# Shaping a nanobody against a DUF3192 protein

A tryptophan on a helix stands out in this site on a DUF3192 domain-containing protein from Halieaceae. A charged loop lies beside it, and the site extends over a patch of strand and helix residues. All structures and binding effects described here come from computation rather than measurement.

Target sequence: MMLNRAAVLALVSLAGCAGVPDATDISEEISRGMNYEEIFVMLSDYEMERDFRGDATALQFCSGSNKNAEYVIVWFIGDQVEGVSQYYKEIPSDERCGWFFGEVDWAQAPTAVKTELYIE

Starting nanobody: QVQLQESGGGLVQAGGSLRLSCAASGRNLILLAMGWFRQAPGTEREFVAAIDTDDGTTYYADSVKGRFTISIDKAKNTVYLQMNSLKPEDTAVYYCAALYEDEEGFTRPYWGQGTQVTVSS

Predicted structure:
Amino acid sequence: MMLNRAAVLALVSLAGCAGVPDATDISEEISRGMNYEEIFVMLSDYEMERDFRGDATALQFCSGSNKNAEYVIVWFIGDQVEGVSQYYKEIPSDERCGWFFGEVDWAQAPTAVKTELYIE
Amino acid sequence: QVQLQESGGGLVQAGGSLRLSCAASGRNLILLAMGWFRQAPGTEREFVAAIDTDDGTTYYADSVKGRFTISIDKAKNTVYLQMNSLKPEDTAVYYCAALYEDEEGFTRPYWGQGTQVTVSS
Repeated sequence: MMLNRAAVLALVSLAGCAGVPDATDISEEISRGMNYEEIFVMLSDYEMERDFRGDATALQFCSGSNKNAEYVIVWFIGDQVEGVSQYYKEIPSDERCGWFFGEVDWAQAPTAVKTELYIE
Repeated sequence: QVQLQESGGGLVQAGGSLRLSCAASGRNLILLAMGWFRQAPGTEREFVAAIDTDDGTTYYADSVKGRFTISIDKAKNTVYLQMNSLKPEDTAVYYCAALYEDEEGFTRPYWGQGTQVTVSS
């Protein structure tokens, strides 16, 4: 896949303004058992980061700026969603939320993920 | 691999000025923004300033607005921080940062090694 980020940014600029839906709102559409590709396509307009531990993946995405930047972690075992977590950060006005992804705390993962990874 | 090379730190009297610079490199990556963060002993890393590479939009922490100016040379992927009217509370290690999008579409900040800025009264 090519330089989609630059192309996406250019398209958003030409469209003239619509931000992405709030991360916490879109997270309500994410359910256990959805697959990774489905989630990746759903989140294609969001800034994203991911981390791995064993066969588990924590995919984070974010929206907003200012006092209520919203962050969502989608937890996977293999290809399937096991749950979502949310957190918030106060970040500088109008700055990209992608500067400020929090480090993944695997102890806060859903029970199924912790059991898979032998985390107490 | 992304590499960030910082310069310009040092010791300066309160009211003085310093200019930091940082060049970034990264193959097969899209450079979205560059910026500066700082960290004083016993504190968390704090945002200072950033500039978007596509349109040059600048952002500043409230504590530095009006005193610091960020700029970029896009041809060299080099960011500059002009720091004027320095105060002792500006004393910190200043980290250059670059926000990249990788080939898979994931966003990640990359950090330099840091340069010490010390402002004496």

Numbering runs sequentially along each chain, not by an antibody scheme. At the start, the tryptophan, target W99, is surrounded by binder A33, F37, A50, A97, L99 and P109. Binder D52 and E104 form salt bridges with target R96 and R50, respectively. Each design is made from, and compared with, the best design so far.

## Aromatic contacts and their neighbors

What does F106W, a larger ring in CDR3, do?

Result: The substitution is computed to be unfavorable and is dropped. Binder F106 nestles against target F40, M48, E49, R50 and L59, whereas the tryptophan design has no reliable predicted placement. This partly hydrophobic patch may fit a phenyl ring but lack room for an indole.

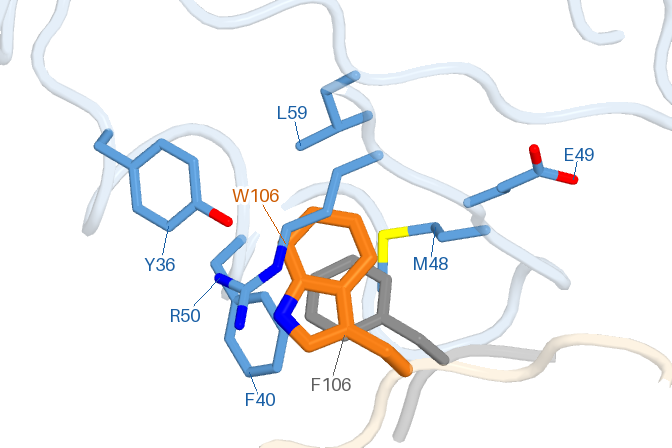
Binder F106W is shown with the old side chain in gray, the new one in orange, and target residues including F40, M48, R50 and L59 in blue. Dashes in these pictures mark polar contacts in a single prediction; the text follows the consensus of the predictions, so the two can differ.

How does Y59L/E101S, in CDR2 and CDR3, fare?

Result: This pair is computed to be unfavorable, so the starting design stays. Binder Y59 lies against target D94 and E95, while E101 has no consistent contact. The new pose is uncertain. Leucine offers that acidic loop no polar group, a plausible cost, though the two substitutions cannot be separated.

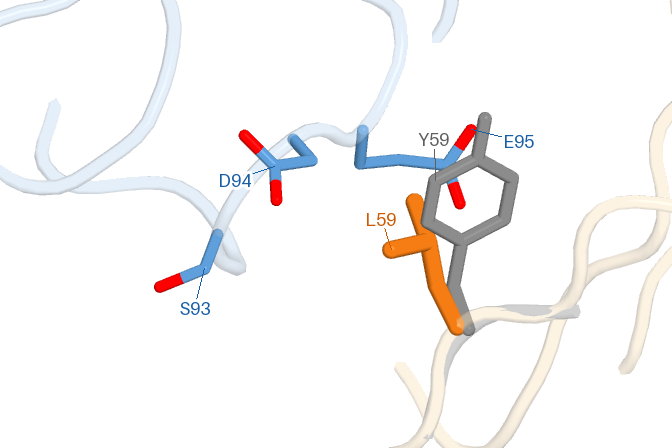
Binder Y59L is overlaid on the earlier design's pose beside target S93, D94 and E95.

What comes of A33S/E101Q, in CDR1 and CDR3?

Result: Computed to be favorable, this becomes the best design so far. Binder S33 touches target W99 as alanine did, and position 101 still lacks a steady partner. Binder R108 now sits near target R50, a like-charge pairing that hardly explains the gain. The added hydroxyl or the removed negative charge could be responsible.

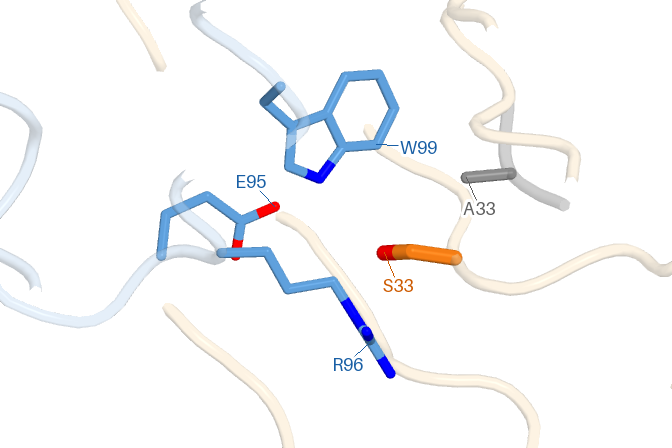
Binder A33S appears with target E95, R96 and W99.

What happens with A97Y/F106I, both in CDR3?

Result: The design is computed to be strongly unfavorable and is set aside. Binder A97 sits against target W99, and F106 covers the patch around target F40 and M48. With both replaced, no dependable pose emerges. Tyrosine may crowd the tryptophan, isoleucine may cover less than the flat ring, or both.

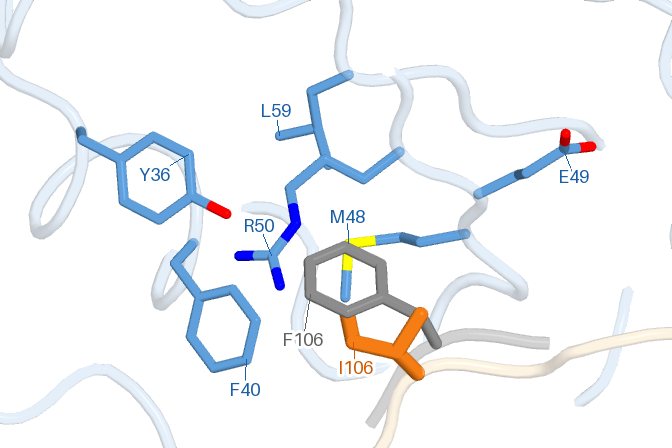
Binder F106I is laid onto the earlier pose among target F40, M48, E49, R50 and L59.

## Loop positions at the edge of the interface

What is the effect of I30L/A98G, in CDR1 and CDR3?

Result: The effect is computed to be about neutral, and neither substitution is kept. Binder position 30 has no lasting contact either way, and position 98 only grazes target W99 as alanine or glycine. Binder T107 loses its contact with target G98, while R108 is no longer near the like charge of target R50. These changes may offset each other.

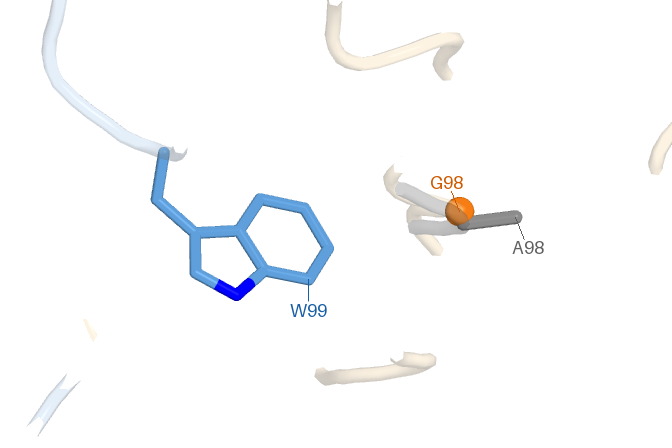
Binder A98G is drawn next to target W99.

How does the design respond to D102I in CDR3?

Result: This single substitution is computed to be strongly unfavorable, so aspartate remains. Binder D102 has no steady contact with the target, yet the isoleucine design cannot be placed with confidence. The contacts do not explain this. Aspartate often stabilizes turns, so a branched hydrophobic replacement might disturb the shape of CDR3.

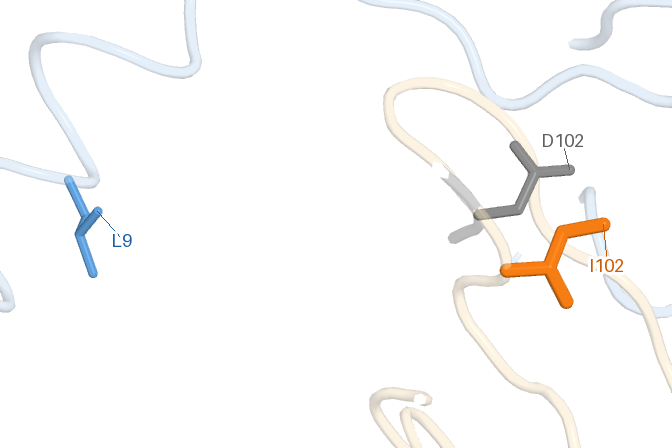
Binder D102I is shown with target L9.

What about E103D, next along CDR3?

Result: It is computed to make little difference, and glutamate is retained. Neither side chain engages the target consistently. Shortening the residue while keeping its charge seems to be tolerated here.

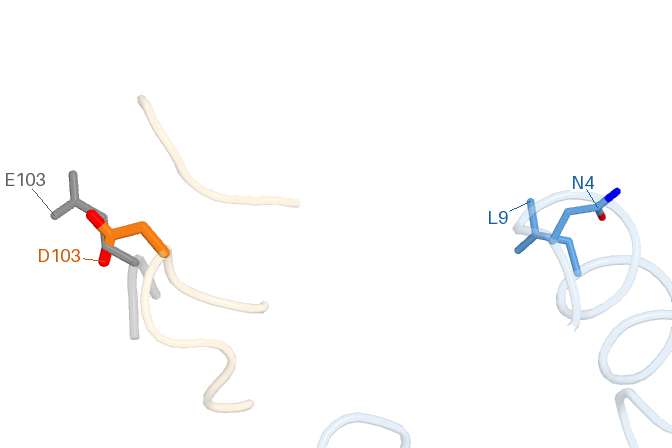
Binder E103D appears with target N4 and L9.

## Around target W99 and M48

Where does Y59E/A97L, in CDR2 and CDR3, lead?

Result: The combination is computed to be strongly unfavorable and goes no further. Binder Y59 rests on target D94 and E95, and A97 on W99, but the altered design has no trustworthy pose. Glutamate would bring negative charge to an acidic loop, and leucine would add bulk beside the tryptophan. Both larger residues tried at 97 occur in poor designs, though each comes with another suspect substitution.

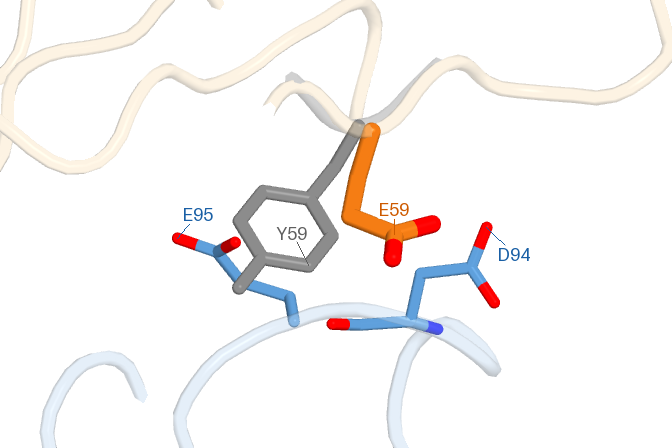
Binder Y59E is superimposed on the earlier pose near target D94 and E95.

What follows from S33A/T107I, in CDR1 and CDR3?

Result: Together they are computed to be strongly unfavorable, and both are discarded. Binder S33 contacts target W99, while T107 touches target G98 and forms a backbone-to-backbone hydrogen bond with M48. The new arrangement is unresolved. Alanine at 33 allows a defined interface in the starting design, so suspicion leans toward isoleucine, whose extra bulk might disturb the backbone pairing.

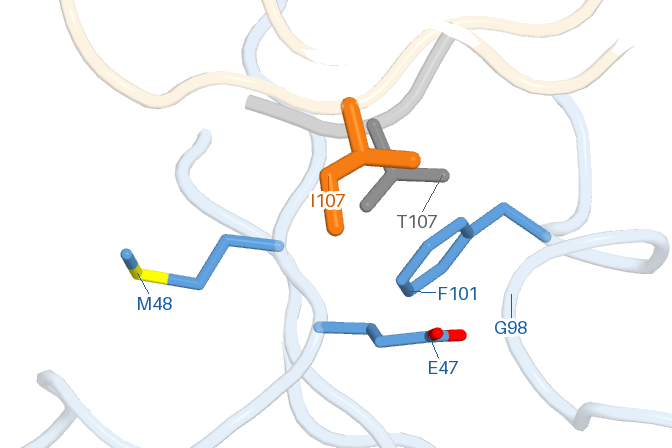
Binder T107I is laid onto the earlier pose with target E47, M48, G98 and F101.

How does S33G/E103D, in the same loops, compare?

Result: The pair is computed to be unfavorable and is not adopted. Where binder S33 lies against target W99, glycine scarcely reaches it, and position 103 still has no steady contact. Binder A50 gains contact with W99, but binder L99 and T107 lose theirs with target G98. Because E103D alone is about neutral, glycine is the likely cause, perhaps through lost packing or a looser backbone.

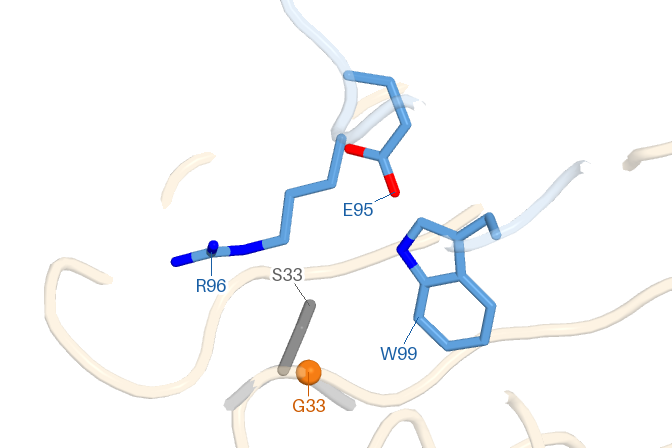
Binder S33G is shown beside target E95, R96 and W99.

What does L99R/T107S do within CDR3?

Result: Computed to be strongly unfavorable, this design is left behind. Binder L99 presses against target G98 and W99, and T107 meets G98 and the backbone of M48. No convincing pose remains after the change. Arginine would put a long, charged side chain into a nonpolar contact, and serine removes threonine's methyl branch. Either could contribute.

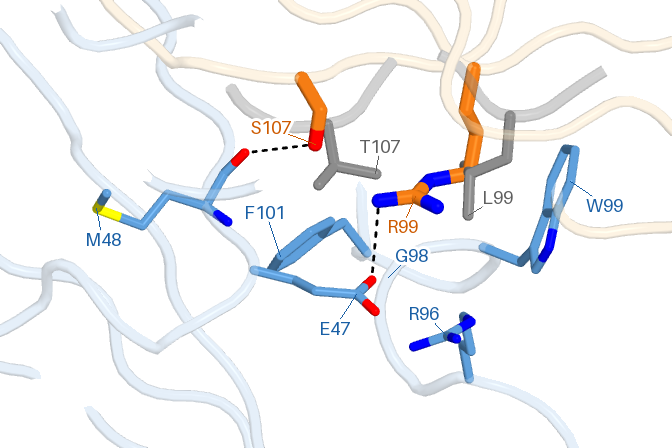
Binder L99R/T107S is drawn with target residues including M48, R96, G98 and W99.

## CDR2 and the base of CDR3

What is the outcome of Y59T/P109K, in CDR2 and CDR3?

Result: The pair is computed to be favorable and is carried forward. Binder T59 keeps tyrosine's contacts with target D94 and E95 and adds a hydrogen bond to E95. Binder K109 lies against target W99 as proline did, and also hydrogen-bonds to its backbone. A close approach between the like charges of binder D52 and target E95 disappears. Adding polar bonds while preserving packing plausibly helps, but neither substitution can take sole credit.

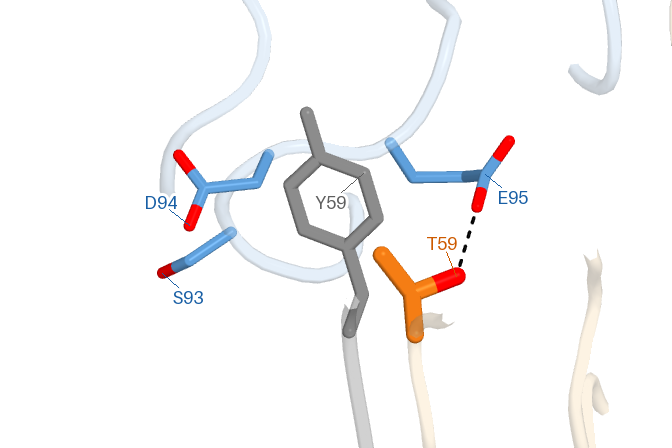
Binder Y59T appears alongside target S93, D94 and E95.

How does L32Y/T59N, in CDR1 and CDR2, turn out?

Result: It is computed to be unfavorable, leaving the best design so far unchanged. Binder Y32 retains leucine's contact with target R96 and adds a hydrogen bond to target E47. Binder N59 preserves threonine's contacts and adds a hydrogen bond to the backbone of target D94. The contacts alone do not account for the loss. New hydrogen bonds may fail to repay the cost of stripping water from polar groups.

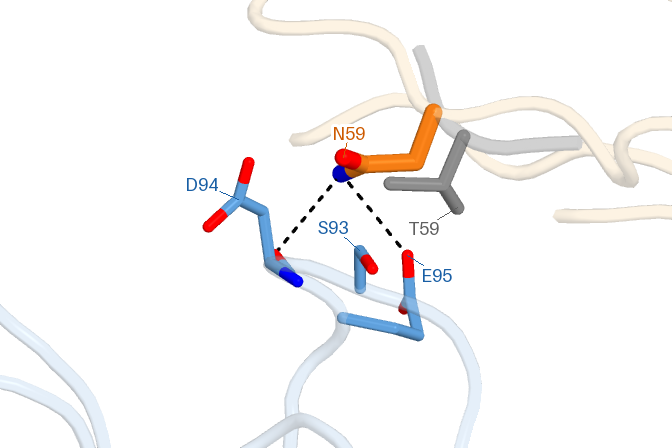
Binder T59N is shown with target S93, D94 and E95.

What does T107V do on its own in CDR3?

Result: Valine is computed to be favorable and joins the best design so far. The backbone hydrogen bond with target M48 persists, while packing shifts from target G98 to E47. Valine has nearly threonine's shape, with a methyl replacing the hydroxyl. A compact, branched, nonpolar residue seems to suit this spot, consistent with the poor paired designs containing larger isoleucine or smaller serine.

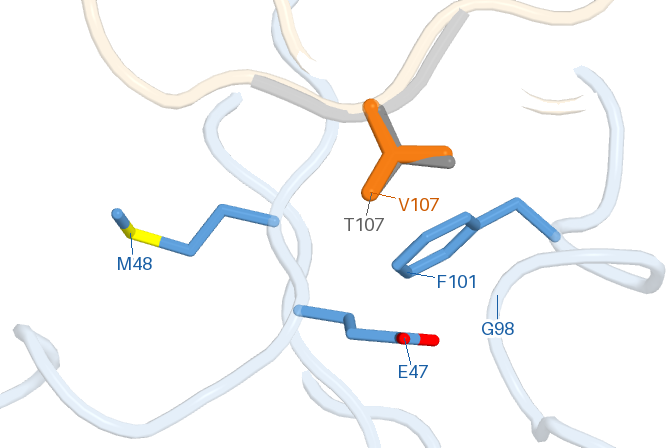
Binder T107V is drawn among target E47, M48, G98 and F101.

What comes of T59K/F106E, in CDR2 and CDR3?

Result: These substitutions are computed to be strongly unfavorable and are not kept. Binder T59 hydrogen-bonds to target E95, and F106 covers the patch containing target F40, M48 and L59. The new design has no reliable pose. Lysine might seem suited to the acidic loop, but it is never tested alone, and putting glutamate against hydrophobic residues is probably costly.

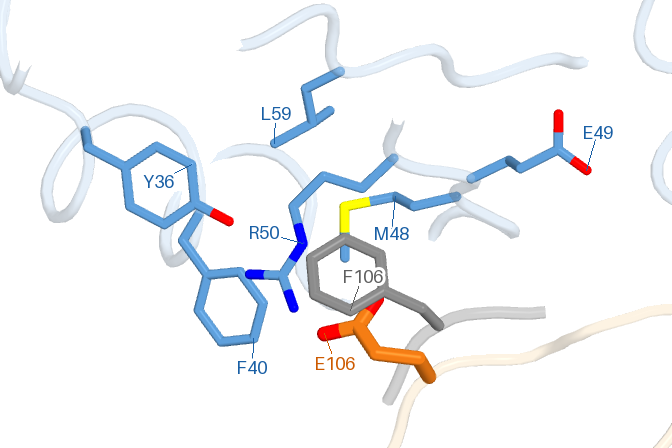
Binder F106E is overlaid on the earlier pose with target F40, M48, E49, R50 and L59.

## The whole interface

The best design overall carries A33S/Y59T/E101Q/T107V/P109K. It is computed to be far more favorable than the start, and its interface is predicted with confidence.

Final nanobody: QVQLQESGGGLVQAGGSLRLSCAASGRNLILLSMGWFRQAPGTEREFVAAIDTDDGTTTYADSVKGRFTISIDKAKNTVYLQMNSLKPEDTAVYYCAALYQDEEGFVRKYWGQGTQVTVSS

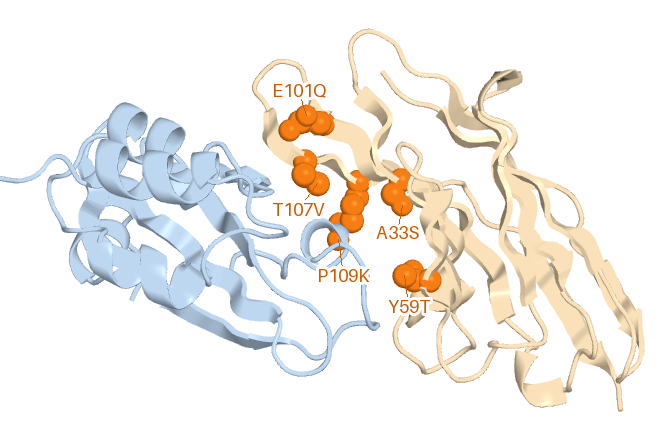
The final complex is shown with the target in pale blue, the binder in pale orange, and side chains that differ from the start as orange spheres.

What does this target want from a binder?

The predictions favor a close enclosure of target W99 by binder S33, F37, A97, L99 and K109, mixing small and hydrophobic residues with polar ones. In the final model, S33 hydrogen-bonds to W99, and K109 bonds to its backbone. Framework residues F37 and F47 also lay their rings against target F100.

On the strand side, they favor phenylalanine at binder 106 and compact valine at 107, whose backbone pairs with target M48. At the acidic loop, small, polar threonine fits binder position 59. Acidic binder D52 and E104 keep their salt bridges with target R96 and R50, though neither is varied.

The predictions argue against tryptophan at binder 106, isoleucine at 102 and glycine at 33. Less certainly, because the evidence comes from paired substitutions, they discourage bulk at 97, arginine at 99, glutamate or leucine at 59, isoleucine or serine at 107, and losing the ring at 106.